# Fitting an antibody to a phytocyanin domain

The antibody Fv in this study covered a patch of strands, an adjoining loop and part of a helix on a phytocyanin domain-containing protein from Chlorella desiccata. Its light chain (LC) lay across the strands, and its heavy chain (HC) met the loop and helix.

Target sequence: MKFFAIIAALALGERALSAQAAGDHPVEWMVQSYEPMTVPLGHIVTFIWTGNHGIVHIPTEECPTTFADNPDIEILAPESVDGRYVWNADEAGEHWFTCQVGAHCDAGQKIKVIVTA

Starting design: VH: DVQLQESGPSLVKPSQTLSLTCSVTGDSKTKSASSWIRKFPGNRLEYMGYVDLLDYTDYNPSLKSRISITRDTSKNQYYLDLNSVTTEDTATYYCANNGQKYWGQGTLVTVSA VL: DIVLTQSPATLSVTPGNSVSLSCRASQSISLLLHWYQQKSHESPRLLIKYADYRMSGIPSRFRGRGRGTRFRLSINSVETEDFGMYFCQQTLRHPKTFGGGTKLEIK

Folding the sequences together gives this model.
């Protein structure tokens, strides 16, 4: 599909199309603290990173003592360099995410995502 | 709210090292990585790099051999060292938090013989 | 490096009218495009993050849109405090890069 043909049509309805397409909430994923983010049910959260990171769903804000063989967590994305991961906000409530690489969680790399019904 | 303030010399001679300090103050709910950005004459902005909360750095490749960004957590300060400067390094230098929501006021550094 | 091309370079407008500023990326940057305002003698001010997320404290007359390679910043009913430089920035690929800016000036 040719990009500029679509862009010409989008130019006429650009404001509406951008607003309608806004269901993606990017997170620039790195070693830092994050404020909670709120997303509507059915939206997506896209974690994007440079450097070496991964994505782990954890039950609370507390960092796990181990990421290997831990039944309380779910590794959603293995560690990789310059990666990305799309999370579907399919369940309302509070969700916590961290990175399993080295000391990243302990250094603050974790985020609360609040999914609203 | 977070406040950032750049400090350092306003005039540096060619071939010397430009050294700047970013002091961070204010009430912060979260700690952020810190970055340096510069604005050249003619309104061109250049992202220089950052240092994260574990002292890992990510530098603009165009500066990689000349740049060092470090931090001192006990003083809540971040530092920029740019080696072997030329007149082309004349710019206003800003420090900012990683999300670039908070910026310092900027400090003009002129490189001149 | 990803090149961001902003157009027009200068945009003259009478207060009360609306404008749209363009930013084009040399390759797709998804939604990782951000807009800054810089008035004379001030530091850059983050207006819009991730293409369309307006930062707290930014007036609703500012709206961002776009995805991929083409992005726009709209300012509805321009006010006198809106004149200055506007920059886009991409953060998807290293090194992060800025556009060359659009100067918004009074007509």

Antibody residues are marked HC or LC and numbered sequentially along each chain; unmarked residues belong to the target. Initially, the LC contacted Asp24, Pro26, Glu28 and Ile48, while the HC contacted Val31, Gln32, Ser33, Ala103, His104 and Ala107. All structures and effects came from computational prediction of the interface, and none was measured.

## Trial 1

HC p.Ala33Pro/p.Gly99Asn replaced an alanine that grazed Met30 and Gln32 and a glycine with no lasting target contact. Predicted binding was stronger, and both changes were kept.

HC Pro33 packed against Met30 and Gln32, and HC Asn99 hydrogen-bonded to Gln32. The ring probably filled spare room while the amide supplied a polar partner, but their contributions could not be separated.

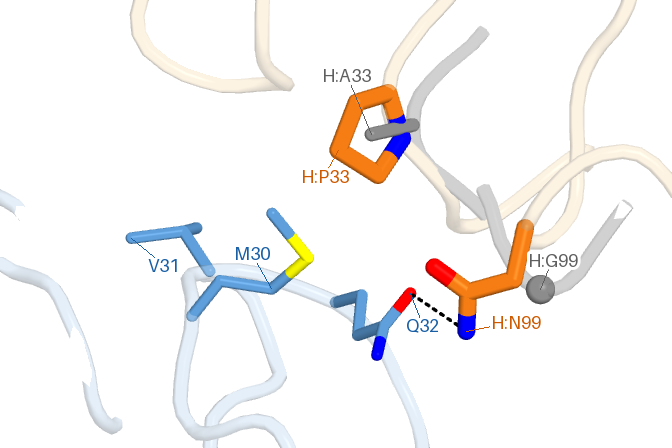
HC p.Ala33Pro/p.Gly99Asn, with old side chains in gray, new ones in orange, and target Met30, Val31 and Gln32 in blue. Only one of the repeated predictions is pictured each time, with dashes for its possible hydrogen bonds; some don't hold up in repeat predictions, and the text doesn't count them.

## Trial 2

This trial combined HC p.Leu54Met/LC p.Tyr50Ser. The leucine had rested on Val31, Ala103 and Ala107, while the tyrosine had covered Pro26 and Glu28 and hydrogen-bonded to the latter. The pair was predicted to weaken binding and was dropped.

HC Met54 kept the leucine's partners, but LC Ser50 only brushed Gln20 and Pro26. Losing the tyrosine's packing and hydrogen bond was the likelier cause.

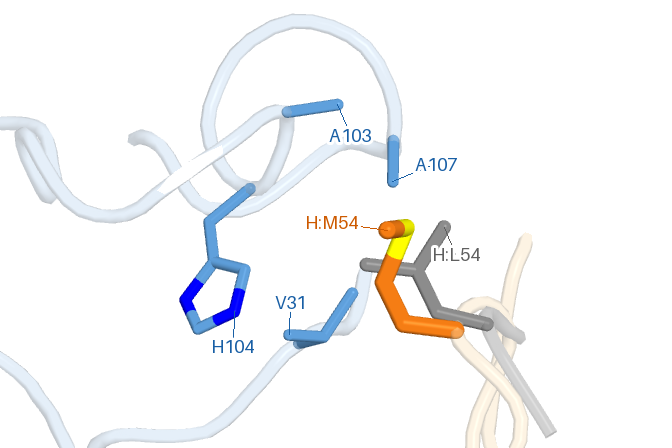
HC p.Leu54Met beside Val31, Ala103, His104 and Ala107.

## Trial 3

HC p.Leu54Lys/p.Asp58Asn altered the same leucine over Val31, Ala103 and Ala107, plus an aspartate at the edge of Thr50. Predicted binding was far weaker than for the best design so far.

The complex could not be modelled reliably. Placing a charged lysine on a nonpolar patch may have been costly, although the asparagine could also have contributed.

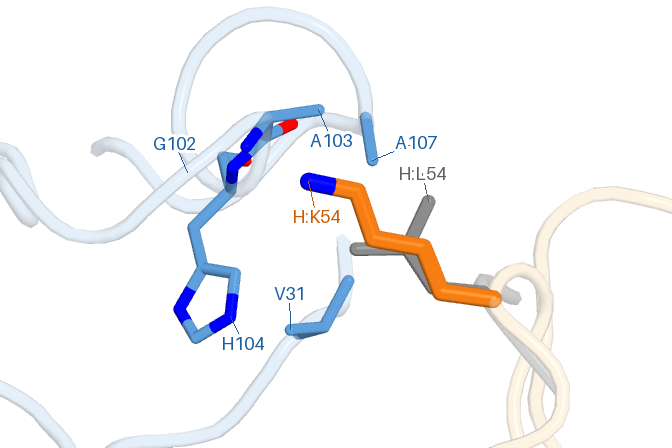
HC p.Leu54Lys laid onto the earlier pose, near Val31, Ala103, His104 and Ala107.

## Trial 4

In HC p.Tyr56Thr/LC p.Leu32Ile, the outgoing tyrosine had skimmed His104, and the leucine had packed against Pro26, Glu28 and Ile48. Expected affinity was about the same, so neither change was adopted.

The antibody shifted. HC Thr56 had no stable partner, LC Ile32 lost Glu28 and LC Leu31 lost Pro26, while HC Thr30 gained Ser33. That gain may have offset the losses.

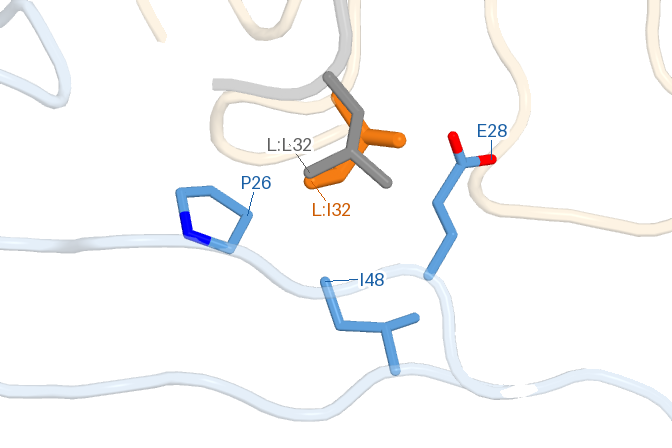
LC p.Leu32Ile with Pro26, Glu28 and Ile48.

## Trial 5

HC p.Ser32Ala removed the hydroxyl from a CDR-H1 serine in faint contact with Gln32. The change was expected to reduce affinity, and the serine stayed.

HC Ala32 made no lasting contact, and the hydrogen bond from HC Asn99 to Gln32 disappeared. The serine may therefore have helped position neighbouring loops, despite touching little of the target itself.

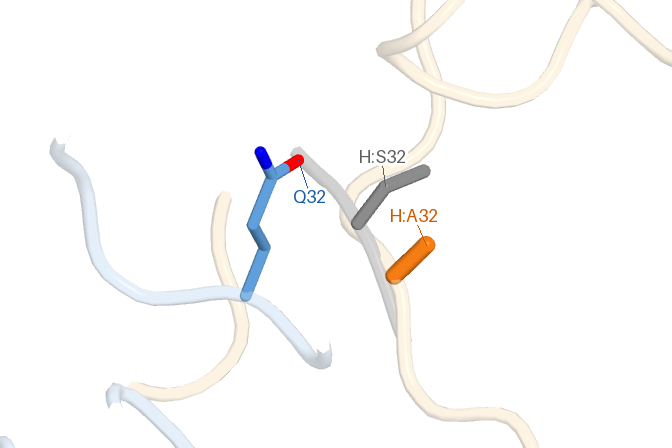
HC p.Ser32Ala next to Gln32.

## Trial 6

HC p.Asp52Leu/p.Leu54Pro changed two CDR-H2 residues: an aspartate that grazed Val31 and the leucine covering Val31, Ala103 and Ala107. Together they were predicted to weaken binding greatly and were discarded.

No dependable pose emerged. Proline restricts the backbone, and aspartate often stabilizes turns, so either replacement might have distorted the loop.

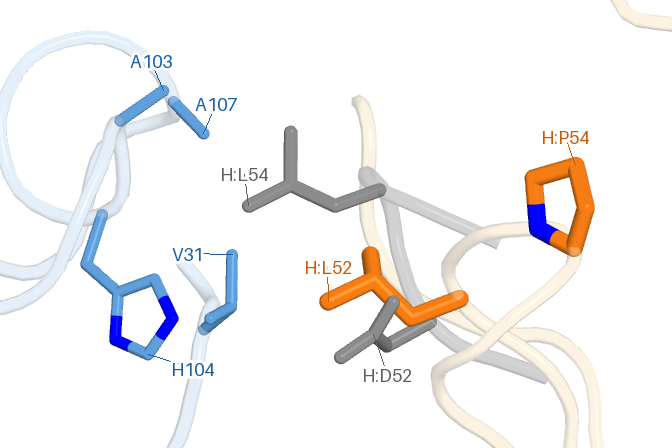
HC p.Asp52Leu/p.Leu54Pro with Val31, Ala103, His104 and Ala107.

## Trial 7

HC p.Asp52Glu lengthened the aspartate beside Val31 by one carbon while preserving its charge. Predicted binding was much weaker, so the aspartate remained.

The antibody's placement became uncertain, and the faint original contact did not explain so large a loss. The shorter side chain perhaps suited the loop's own geometry.

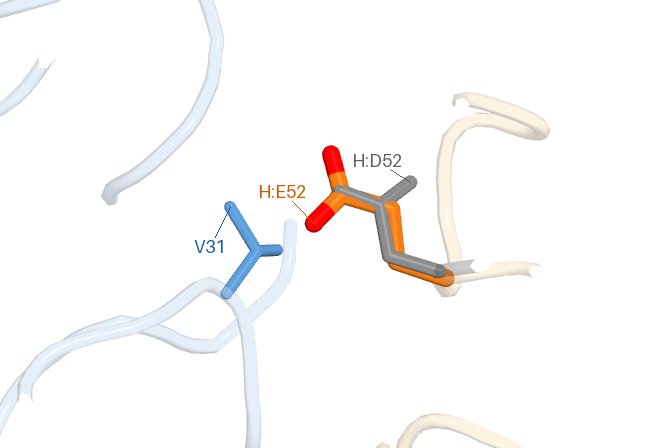
HC p.Asp52Glu beside Val31.

## Trial 8

LC p.Tyr50Phe/p.Asp52Glu altered CDR-L2, where the tyrosine had lain against Pro26 and Glu28, hydrogen-bonding to the latter, and the aspartate had met Gln20. The pair was expected to reduce affinity sharply and was rejected.

There was no trustworthy pose to inspect. Phenylalanine lacks the hydroxyl that could bond to Glu28, a plausible cause, but the glutamate's role remained unknown.

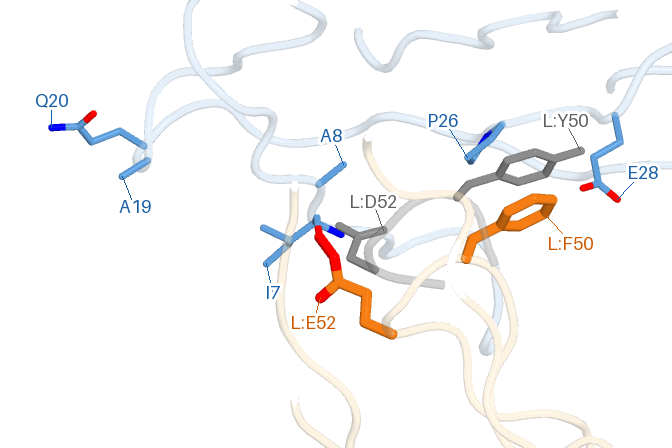
LC p.Tyr50Phe/p.Asp52Glu with target residues including Gln20, Pro26 and Glu28.

## Trial 9

HC p.Tyr50Phe/p.Leu53Ile replaced a tyrosine that just reached Thr50 and a leucine packed against Val31. Predicted binding was essentially unchanged, and the best design so far stood.

HC Phe50 had no steady partner, and HC Ile53 only skimmed Val31 and Ala107. In the shifted pose, however, HC Lys31 met Ala107 and hydrogen-bonded to the Asp106 backbone, possibly compensating.

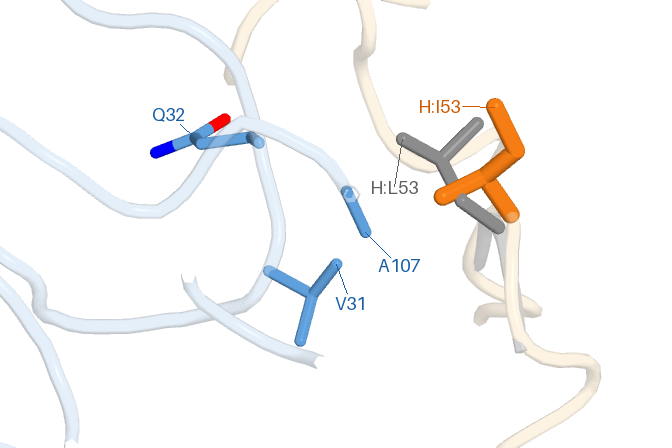
HC p.Leu53Ile near Val31, Gln32 and Ala107.

## Trial 10

HC p.Tyr50Arg/LC p.Asp52Leu/LC p.Leu92Glu changed residues that had respectively grazed Thr50, rested on Gln20 and packed against Ile48. The combination was predicted to strengthen binding, and all three were carried forward.

LC Glu92 formed a salt bridge with Arg84, LC Leu52 settled on Ala21, and HC Arg50 brushed Met30 and Thr50. As the pose shifted, Asp24 gained a salt bridge with LC Arg67 and a backbone hydrogen bond with LC Tyr53. Better charge pairing probably helped, though no single change could be credited.

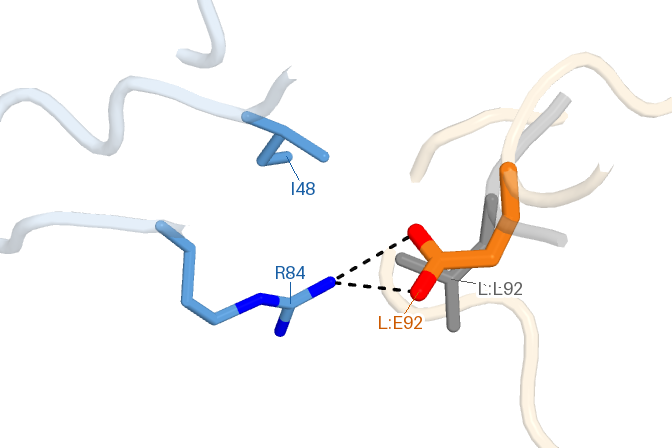
LC p.Leu92Glu with Ile48 and Arg84.

## Trial 11

Before HC p.Thr30Asn/LC p.Leu31Ser, the threonine had lain against Ser33 and Glu35, and the leucine against Asp24 and Pro26. Predicted binding was weaker, and both were restored.

HC Asn30 hydrogen-bonded to Glu35, but LC Ser31 scarcely reached Pro26, and LC Leu32 lost Glu28. The new bond apparently did not repay the lost packing on the strand.

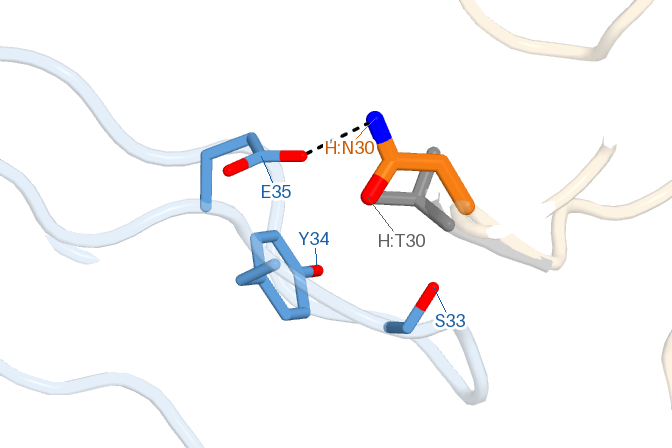
HC p.Thr30Asn beside Ser33, Tyr34 and Glu35.

## Trial 12

LC p.Leu31Ile/p.Leu32Val/p.Leu52Tyr exchanged three leucines: the first on Asp24 and Pro26, the second on Glu28 and Ile48, and the third on Ala21. This set was expected to reduce affinity greatly and was not kept.

All three replacements made only glancing contacts in a shifted pose. LC Lys96 gained a salt bridge with Glu28, but LC Tyr50 lost its hold on that residue, and HC Asn99 lost its bond to Gln32. A poorer LC fit seemed to disturb both chains.

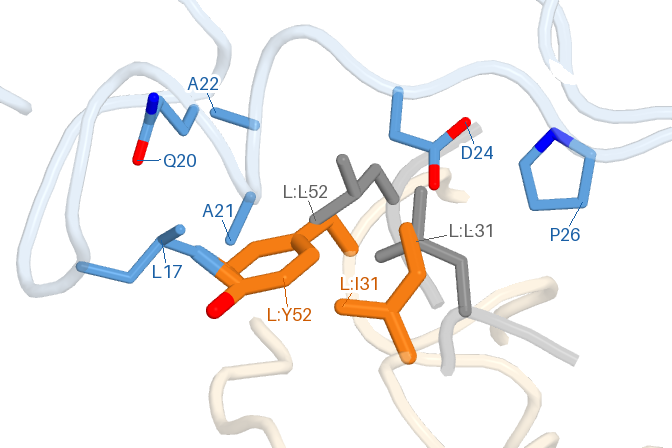
LC p.Leu31Ile/p.Leu52Tyr with target residues including Leu17, Ala21, Asp24 and Pro26.

## Trial 13

LC p.Ser30Ala trimmed a CDR-L1 serine that lightly touched Arg84. Expected affinity hardly moved, and the change was left out.

LC Ala30 had no consistent contact, suggesting that the hydroxyl mattered little. Elsewhere, HC Arg50 hydrogen-bonded to Thr50 and LC Lys49 paired with Glu28, without evident benefit.

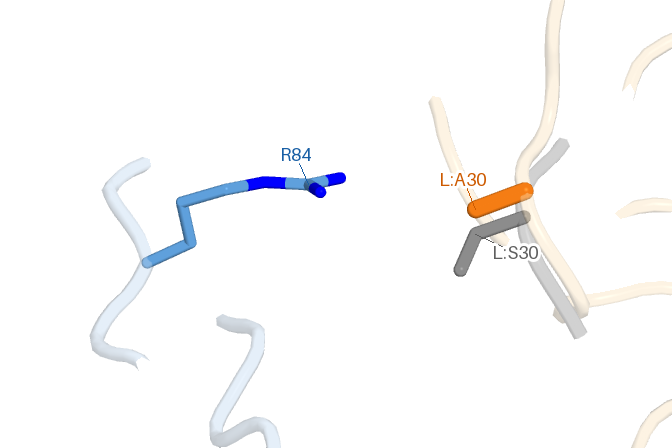
LC p.Ser30Ala near Arg84.

## Trial 14

LC p.Leu32Phe put an aromatic ring where leucine had packed against Glu28 and Ile48. This single change was expected to enhance affinity and joined the best design so far.

LC Phe32 covered Pro26 as well as both earlier partners. HC Arg50 packed against Met30, and both it and HC Asp58 hydrogen-bonded to Thr50, although LC Tyr50 lost a bond to the Glu28 backbone. The broad ring probably spanned the strands better than the smaller aliphatic side chains had.

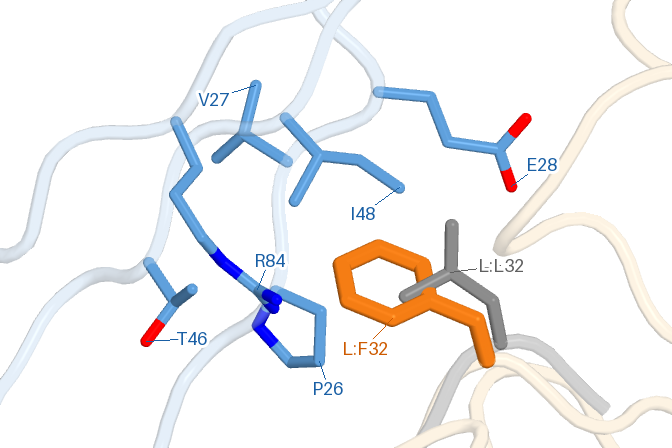
LC p.Leu32Phe with target residues including Pro26, Glu28, Thr46 and Ile48.

## Trial 15

HC p.Asp52Val/LC p.Tyr53Asn/LC p.Thr91Asn replaced the aspartate grazing Val31, a tyrosine bonded to the Asp24 backbone, and a threonine packed against and hydrogen-bonded to Glu28. Predicted binding was far weaker, and none was retained.

Without a reliable pose, the cause stayed uncertain. Disrupted hydrogen bonds may have contributed, but HC position 52 had already been sensitive on its own.

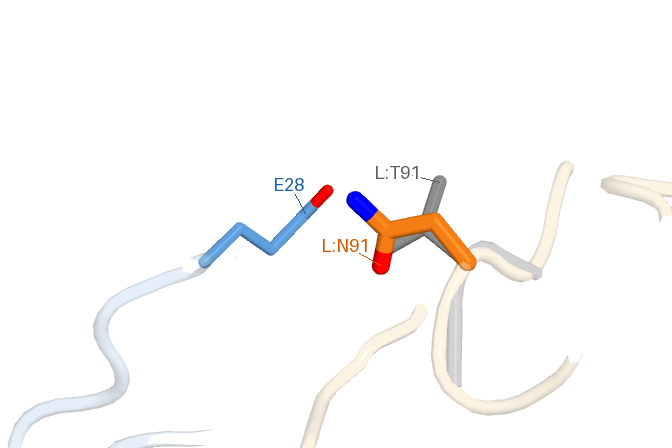
LC p.Thr91Asn laid onto the earlier pose, beside Glu28.

## Trial 16

HC p.Tyr56Glu/p.Asp58Ile changed a tyrosine at the fringe of His104 and an aspartate hydrogen-bonded to Thr50. The pair was predicted to strengthen binding and was adopted.

HC Glu56 hydrogen-bonded to His104, and HC Ile58 packed against Thr50. HC Asp52 closed on Val31, LC Phe32 reached Thr46, and LC His34 bonded to Glu28, while the bonds from HC Arg50 to Thr50 and LC Tyr53 to Asp24 were lost. A carboxylate can accept a hydrogen bond from histidine, and isoleucine suits threonine's methyl group, so either change or both may have helped.

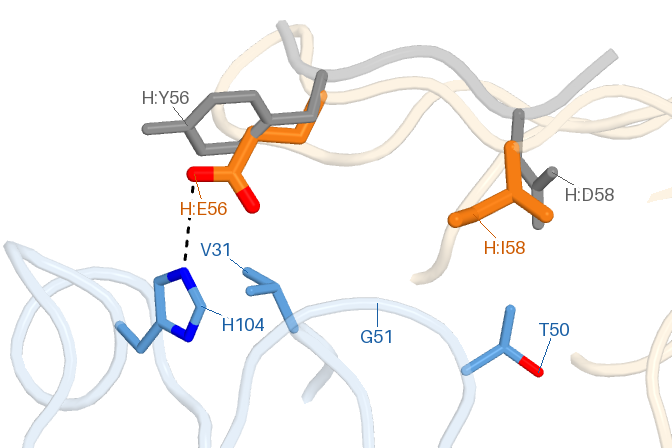
HC p.Tyr56Glu/p.Asp58Ile with Val31, Thr50, Gly51 and His104.

## Trial 17

HC p.Arg50His/p.Asp52Glu replaced an arginine lying on Met30 and the aspartate now packed against Val31. These changes were expected to reduce affinity and were set aside.

HC His50 had no stable target contact, while HC Glu52 hydrogen-bonded to the Val31 backbone. Lost Met30 packing, a poorer fit of glutamate within the loop, or both could have outweighed that bond.

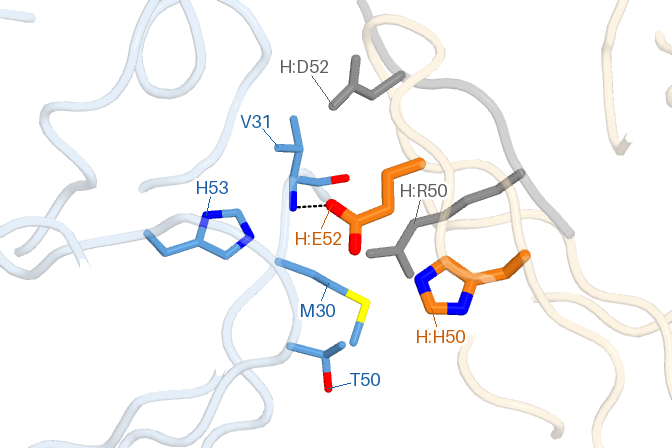
HC p.Arg50His/p.Asp52Glu near Met30, Val31, Thr50 and His53.

## The best design and what the target favored

The best design overall came from trial 16 and carried HC p.Ala33Pro/p.Tyr50Arg/p.Tyr56Glu/p.Asp58Ile/p.Gly99Asn and LC p.Leu32Phe/p.Asp52Leu/p.Leu92Glu. Its interface was modelled confidently, and its predicted binding was far stronger than at the start.

Final design: VH: DVQLQESGPSLVKPSQTLSLTCSVTGDSKTKSPSSWIRKFPGNRLEYMGRVDLLDETIYNPSLKSRISITRDTSKNQYYLDLNSVTTEDTATYYCANNNQKYWGQGTLVTVSA VL: DIVLTQSPATLSVTPGNSVSLSCRASQSISLFLHWYQQKSHESPRLLIKYALYRMSGIPSRFRGRGRGTRFRLSINSVETEDFGMYFCQQTERHPKTFGGGTKLEIK

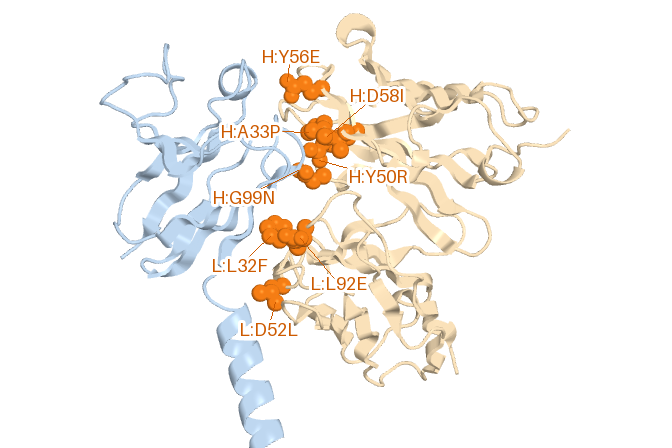
The whole final complex, with the target in pale blue, the antibody in pale orange and side chains differing from the start as orange spheres.

On the strands, the predictions favored broad hydrophobic cover from LC Leu31 and Phe32, which together spanned Asp24, Pro26, Glu28, Thr46 and Ile48. Of the retained changes, only LC Phe32 was tested alone. The acidic residues took polar partners: hydrogen-bond donors LC His34, Tyr50 and Thr91 around Glu28, and positive LC Arg67 at Asp24. The salt bridge from LC Glu92 to Arg84 was not among the final contacts.

Across the rest of the site, the predictions favored compact HC Pro33 and long HC Arg50 on Met30, the amide of HC Asn99 at Gln32, and nonpolar HC Leu53 and Leu54 around Val31. An acceptor at HC 56 for His104 came together with a hydrophobic side chain at HC 58 for Thr50, while the HC Lys31 backbone held Ser33.

The predictions disfavored combinations that shrank the LC packing residues, removed hydroxyls around Glu28, or put lysine or proline at HC 54. They also favored leaving HC Ser32 and Asp52 alone: every variant that replaced either fared worse, even when the original residue had hardly touched the target.